Mutating a minibinder against a VapC45 PIN like domain-containing protein

The target is a VapC45 PIN like domain-containing protein from Hyphomicrobiales.

Target sequence: MILIGDEHLSPKIIRAVCEVALRKGWRLDKVTGSDLCSREDEDWIEAFAGAGGNAILSADRAMLRRPTLMKKISDLKLIGIYLPSEWAEARRQYQAAHILYWWPKIEQTIETSAPGSAWIVPKGFNSGELRLYIDKQMPAPTKAAVK

Starting binder: QDFSKYALEIRVYKDGKPVGPPYRIDDKDATKENLRRLAYAIVASLKFFTEPDAEVEIYTPRNNDDVANYFASLFKGEEFEVPAPVKIKIKKLQ

Folding the sequences together gives this model.
Amino acid sequence: MILIGDEHLSPKIIRAVCEVALRKGWRLDKVTGSDLCSREDEDWIEAFAGAGGNAILSADRAMLRRPTLMKKISDLKLIGIYLPSEWAEARRQYQAAHILYWWPKIEQTIETSAPGSAWIVPKGFNSGELRLYIDKQMPAPTKAAVK
Amino acid sequence: QDFSKYALEIRVYKDGKPVGPPYRIDDKDATKENLRRLAYAIVASLKFFTEPDAEVEIYTPRNNDDVANYFASLFKGEEFEVPAPVKIKIKKLQ
């Protein structure tokens, strides 16, 4: 599995995961300090998917409110892992401990979920699972056929 | 604070200053597995975000001494590969 952390995740957090938690044979890249960092979200995400990327780790809660971007991520068959709002704006020291606590479940979720799905890391320190993000679960109204 | 909710509150200090807000784990979630996961996460975070001589204060409500003692034992380095020499203090939540 090839993962990438977005610009909202400190390179120190990415390094911590790589050194102490990341499973053998998996790779976690970072947008920060790469040739992707000057690109718009849609561009670097497309480049990452085109290079064989599998999953995105993001602290950018604003992505979940961008349905066109979320659809693109899903259409590219990328798995999205998003921090909960309580931790997405936390200072880096606290964010790191929260991510490291959940890291084995993050990997399990990436391994077992449908490509293109989006998941939220739990806010607490418990035995739970990541939660499937359902932004577009509005009932599809029986819309008259577009003419 | 509501002691019936927390098993432990963990405060981490460097040079007498807190490195962040406390970590809290609810009583229902304070299994050995979850306590190991939290201790590992704290140790690894200390390695990458503070100097290694941090102090970890473990606050416990009345009647959670066994949980607090177990959690404190995890910082002795026998169960984790990440070197993070920390000083451990157990205190009662006031």

All structures and mutation effects described here come from computation, with none measured in an experiment.

Q: Step 1 makes R24I in the binder's second strand. What follows?

A: Predicted affinity is essentially unchanged, so the starting design remains the current lead. Arginine and isoleucine both only graze target F125, which suggests that charge matters little here.

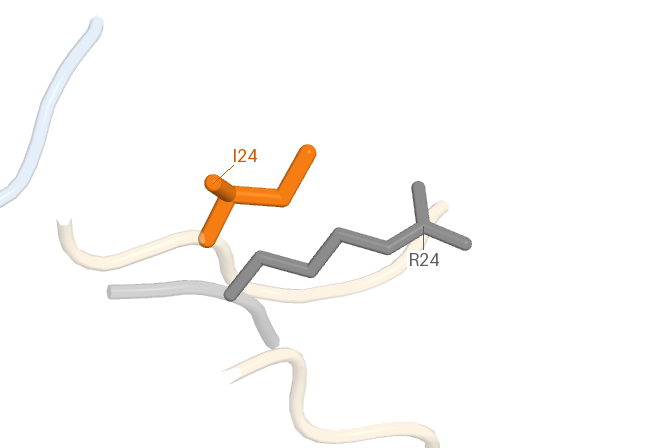
R24I, with the old side chain gray and the new one orange; target residues, blue in other close-ups, are too distant to appear. Dashes in these pictures mark polar contacts in a single prediction; some don't hold up in repeat predictions, and the text doesn't count them.

Q: Step 2 puts Y40K in the binder's first helix. How does it fare?

A: It ranks about level with the current lead and is not kept. Tyrosine rests against target V20 and hydrogen bonds to its backbone, whereas lysine finds no lasting partner. Those contacts appear dispensable.

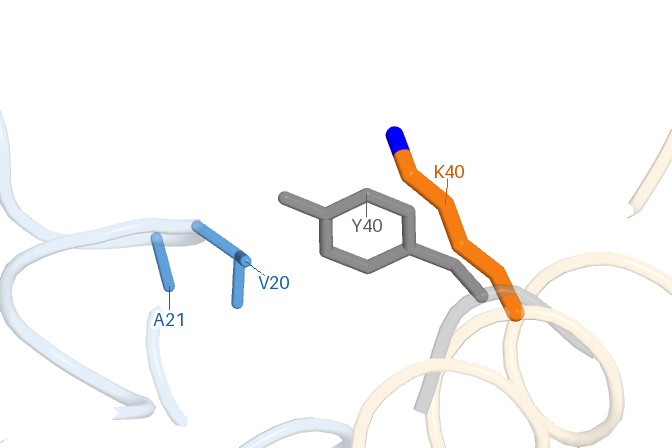
Y40K beside target V20 and A21.

Q: Step 3 lengthens an acidic side chain in the binder's second strand with D26E. What is the effect?

A: Predicted affinity rises, and D26E is carried forward. Neither residue holds a contact with the target, so any effect is probably indirect. In a binder loop, V19 switches its backbone hydrogen bond from target Y94 to R91, and P21 gains one to target Y94.

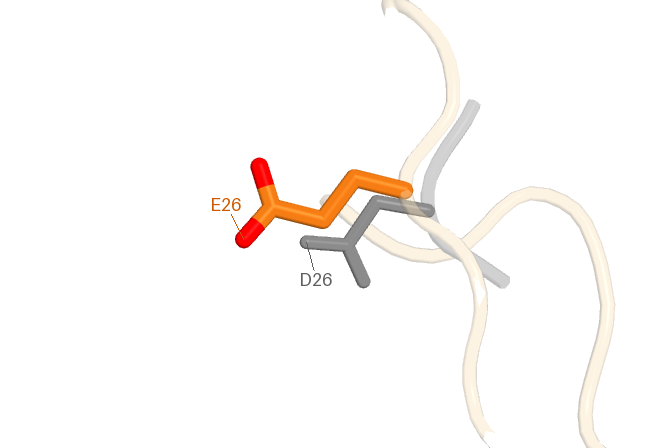
D26E, with no target residue near enough to show.

Q: Step 4 combines Y23F/A41D/F48W, spanning the binder's second strand and first helix. What happens?

A: Predicted affinity falls sharply, and the variant cannot be placed reliably on the target. In the current lead, Y23 touches target W87, Y94, A97 and F125; A41 nestles against target A97, L100 and Y101; and F48 lies along target R15, A16, E19 and V20. Burying a charge in the hydrophobic site of A41 is a plausible cause, but no mutation is tested separately.

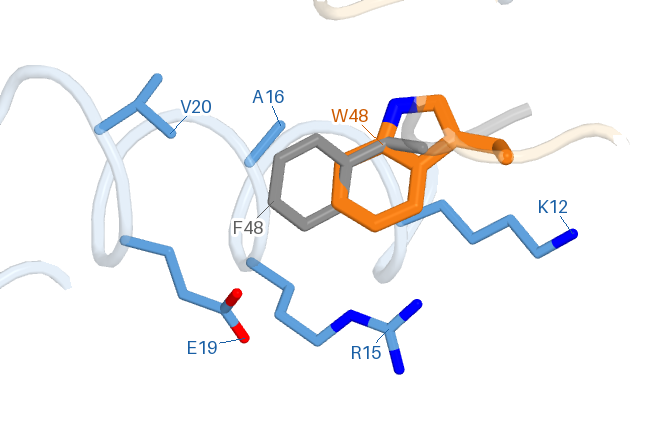
F48W overlaid on the earlier pose, with target K12, R15, A16, E19 and V20.

Q: Step 5 tries S45L in the binder's first helix. How does leucine compare?

A: The variant is a poorer predicted binder. Serine sits against target A97, while leucine meets target Q93 instead, and binder V19 loses its contacts with target R91 and Y94. The space may be too tight for leucine.

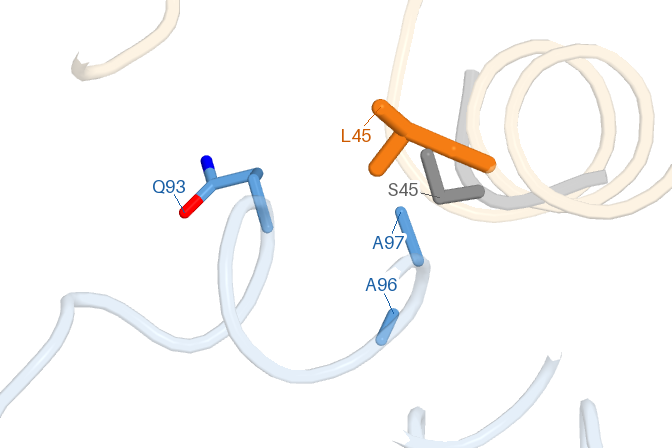
S45L with target Q93, A96 and A97.

Q: Step 6 makes R37L/L38F/F49Q, all in that helix. What results?

A: The design ranks far lower, with no dependable binding arrangement. Beforehand, binder R37 hydrogen bonds to the backbone of target Y101 and N126, L38 touches target Y101 and F125, and F49 fits among target K12, I13, R92, Q93 and A96. Lost hydrogen bonds, crowding and the removal of an aromatic ring could each contribute.

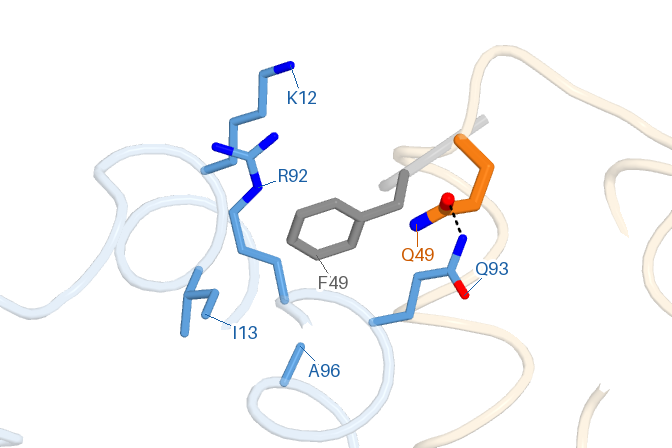
F49Q with target K12, I13, R92, Q93 and A96.

Q: Step 7 returns to binder position 45 with S45A. Where does it rank?

A: It roughly ties with the current lead, which stays. Alanine keeps the contact with target A97 and adds Q93 and A96. Meanwhile, target Y94 gains binder V12 as a neighbor but loses its hydrogen bond with binder G20. Taken with S45L, this suggests that small size matters more than the hydroxyl.

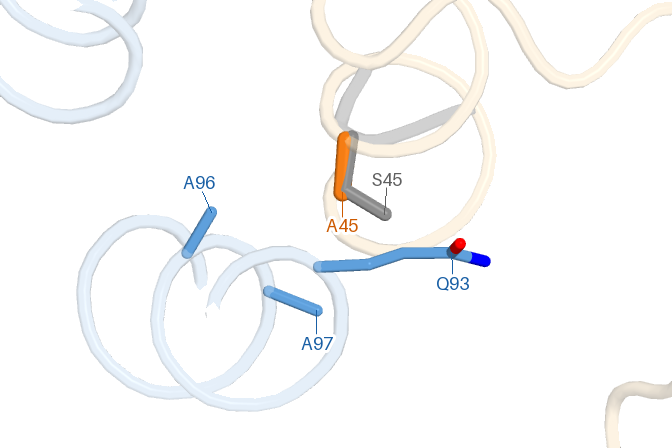
S45A with target Q93, A96 and A97.

Q: Step 8 introduces R37Y in the binder's first helix. How does the modelled interface respond?

A: It deteriorates greatly. Tyrosine still leans on target Y101, but the hydrogen bonds to the backbone of target Y101 and N126 disappear. Arginine's long reach and multiple donors probably suit these backbone carbonyls in a way that a rigid ring cannot match.

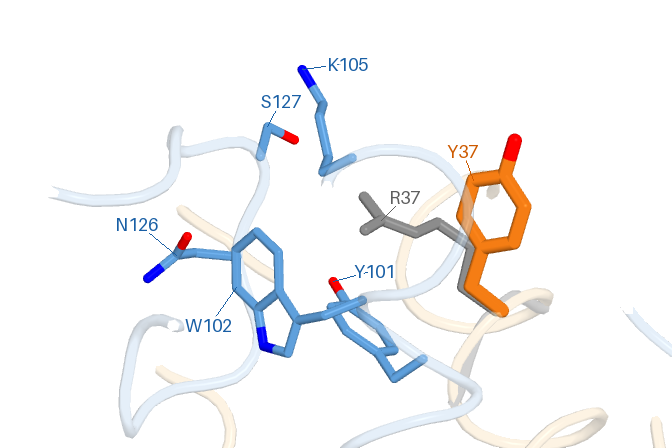
R37Y with target Y101, W102, K105, N126 and S127.

Q: Step 9 changes the same helix with R37A/I42M/F49W. What is the outcome?

A: Predicted affinity is much lower. Alanine touches target Y101 but lacks arginine's hydrogen bonds. Methionine, like isoleucine, only brushes target A97, and tryptophan keeps the neighbors of F49. The binder loop at 19 to 21 also loses its backbone bonds to target R91 and Y94. Removing R37 is a likely contributor given step 8, though the other mutations may share the cost.

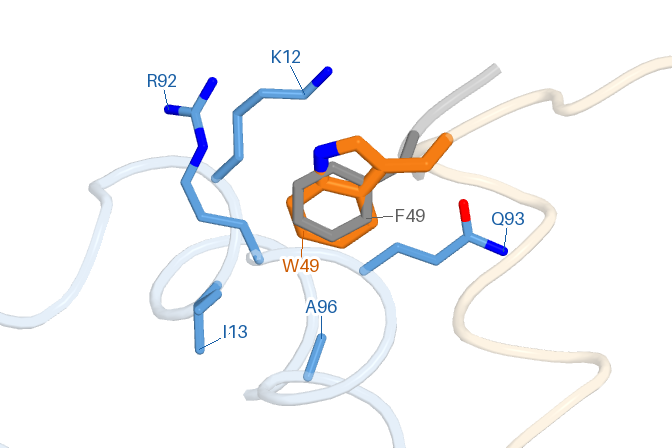
F49W with target K12, I13, R92, Q93 and A96.

Q: Step 10 places Y40L in the binder's first helix. What does it do?

A: Predicted affinity holds about steady, and the current lead is retained. Leucine gives up tyrosine's hold on target V20, while binder A44 comes into contact with that valine and binder D29 bonds to the backbone of target S127. Loop contacts with target Y94 are lost. As with Y40K, the tyrosine seems replaceable.

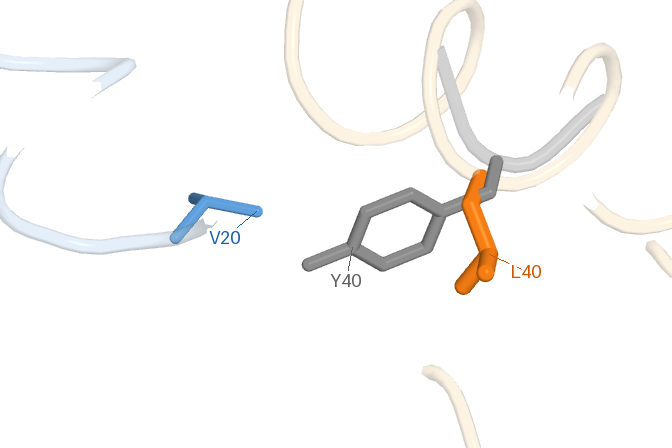
Y40L beside target V20.

Q: Step 11 groups R37F/Y40K/S45A along that helix. How does the combination perform?

A: It is a far poorer predicted binder. Phenylalanine touches target Y101 without hydrogen bonding, lysine lets go of target V20, and alanine meets target Q93 and A97. Binder N34 also loses its bond to target S127. Since Y40K and S45A are each neutral alone, R37F is the likeliest cause, although the mutations could interact.

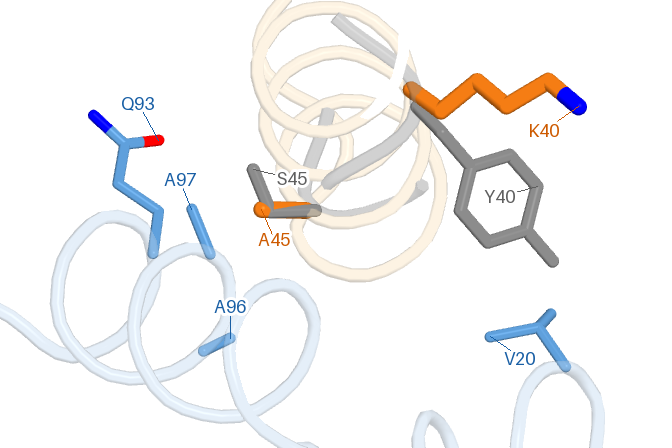
S45A and Y40K with target V20, Q93, A96 and A97.

Q: Step 12 makes L38W, again in the binder's first helix. What does the larger side chain bring?

A: Predicted affinity falls steeply. Tryptophan contacts target Y101 and F125 just as leucine does, yet the binder loop at 19 to 21 loses its backbone bonds to target R91 and Y94. The bulky ring may shift how the whole binder sits.

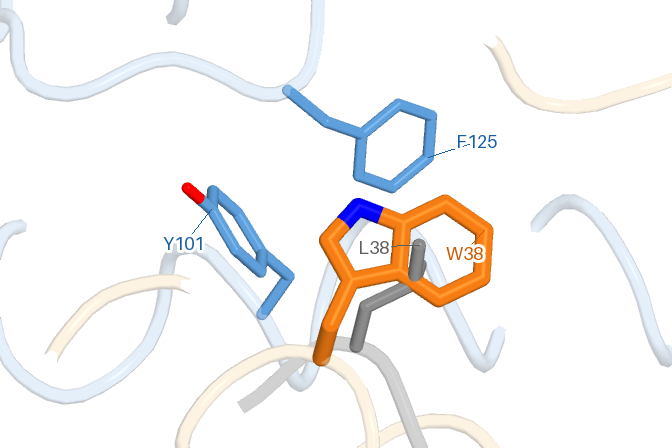
L38W with target Y101 and F125.

Q: Step 13 applies P21K/A54Q/K91G, the first two in binder loops and the last in the fourth strand. What happens?

A: The modelled interface improves, and this variant becomes the current lead. K21 stays against target Y94 without proline's backbone bond, Q54 skims target Q93, and binder position 91 has no stable contact before or after. Binder D29 gains a bond to the backbone of target S127, while A44 and S45 gain contacts with target V20 and A96, respectively. Binder V19 and G20 lose contacts. The helix may seat more closely, but no single mutation can be credited.

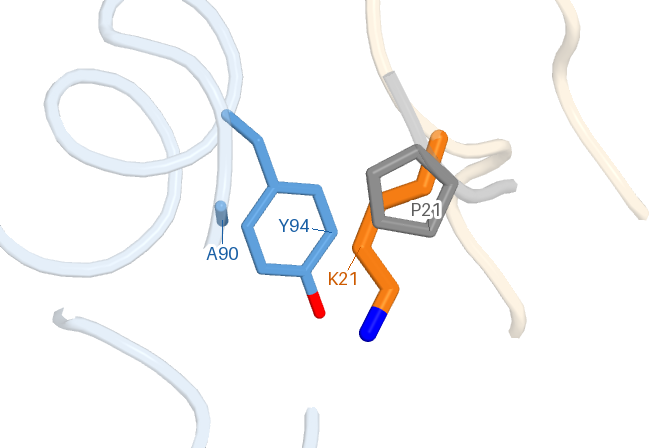
P21K with target A90 and Y94.

Q: Step 14 puts D27S in a binder loop. How does it compare with the current lead?

A: It ranks lower. Aspartate has no persistent target partner, whereas serine touches target F125 and hydrogen bonds to its backbone and to target N126. However, binder Y23 leaves target A97 and F125, and K21 no longer rests on target Y94. The new contacts apparently fail to repay the lost hydrophobic packing.

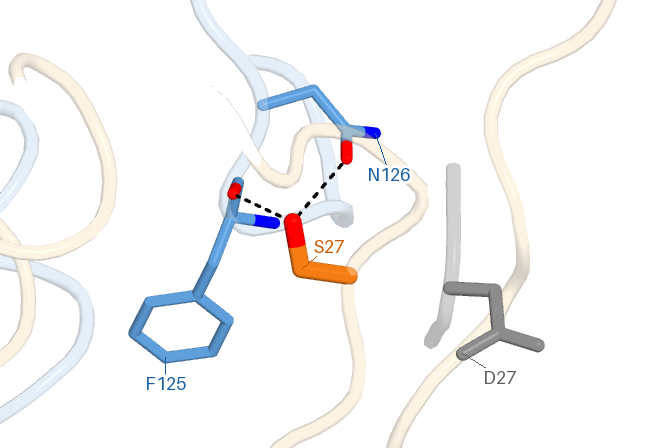
D27S with target F125 and N126, the old binder overlaid on the new pose.

Q: Step 15 makes S45A/D66E/I90K, in the binder's first helix, second helix and fourth strand. What follows?

A: Predicted affinity is lower. Alanine stays against target A96 and A97 but cannot form the bond that serine now makes to the backbone of target Q93. Binder positions 66 and 90 do not engage the target in either form, yet K21 and Y23 lose the same packing as in step 14. S45A is neutral in an earlier background, so the cause is uncertain.

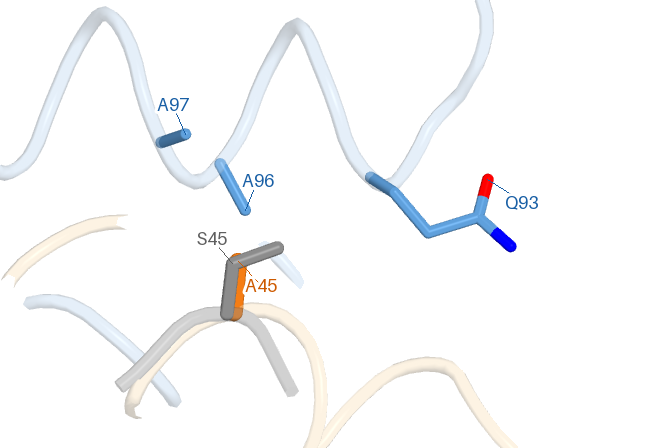
S45A beside target Q93, A96 and A97.

Q: Step 16 tries T31S/I88V/I90K, in a binder loop and the fourth strand. What is the result?

A: The modelled interface deteriorates. None of these positions has a lasting target contact before or after, but binder K21 again slips off target Y94, and Y23 off target A97 and F125. I90K, shared with step 15, might disturb the binder's own packing, though it is never tested alone.

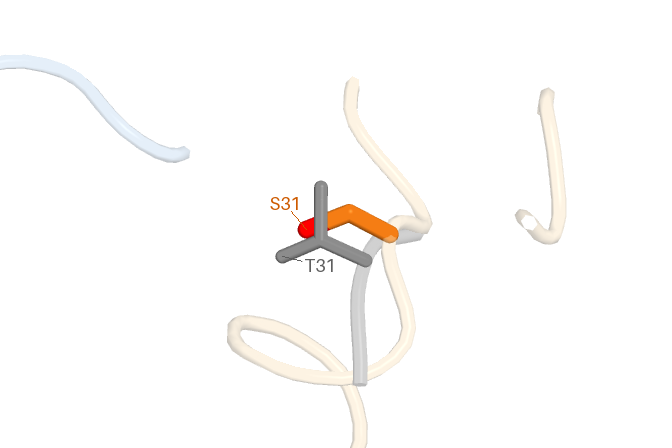
T31S, with no target residue within drawing range.

Q: Step 17 brings N34H/Y40E/A41I to the binder's first helix. How does it rank?

A: It ranks much lower. Histidine loses asparagine's bond to target S127, and glutamate touches target V20 without bonding to its backbone. Isoleucine keeps alanine's target neighbors A97, L100 and Y101, while binder S45 loses its bond to target Q93. Extra bulk at 41 may lift the helix, but its share cannot be separated from the other mutations.

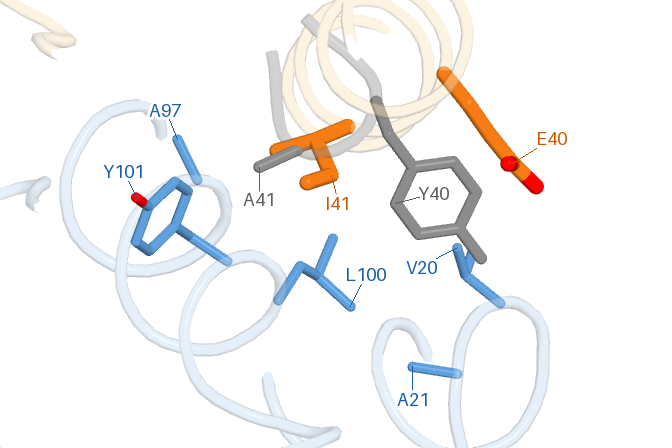
A41I and Y40E with target V20, A21, A97, L100 and Y101.

Q: Step 18 makes E81L in a binder loop. What is its effect?

A: Predicted affinity falls. Neither glutamate nor leucine maintains contact with the target, so the contacts do not explain this result.

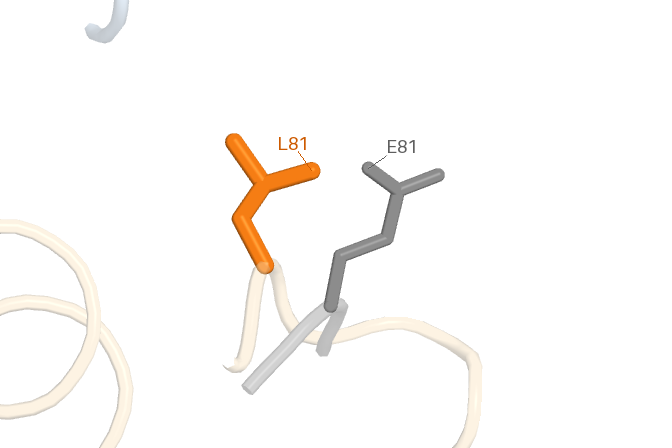
E81L, with no target residue close enough to appear.

The best design is the lead from step 13, carrying P21K/D26E/A54Q/K91G, and it is a far better predicted binder than the start.

Final binder: QDFSKYALEIRVYKDGKPVGKPYRIEDKDATKENLRRLAYAIVASLKFFTEPDQEVEIYTPRNNDDVANYFASLFKGEEFEVPAPVKIKIGKLQ

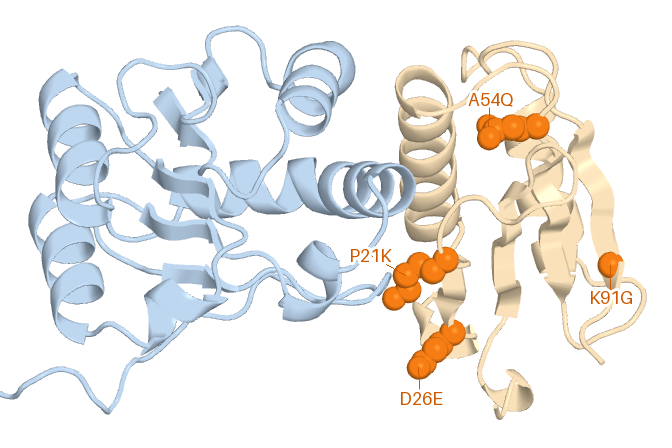
The final complex, with the target pale blue, the binder pale orange and side chains that differ from the start as orange spheres.

The predictions favor a binder whose first helix carries the interface. They prefer arginine at binder position 37, bonding to the backbone of target Y101, and a medium-sized hydrophobic residue at 38, against target Y101 and F125. Small side chains suit 45 and probably 41, both facing target A97. Phenylalanines at 48 and 49 cover the target helix from K12 to V20, although they, like A41, are only changed in combination. Position 40 tolerates lysine or leucine.

Outside that helix, the predictions favor keeping binder Y23 against target Y94, A97 and F125, along with E26 and the group K21, Q54 and G91. They disfavor replacing R37, adding bulk at 38 or 45, and trading the packing of Y23 for new polar contacts. Charge or bulk at 41 is also suspect, and even mutations with no target contact can lower predicted affinity.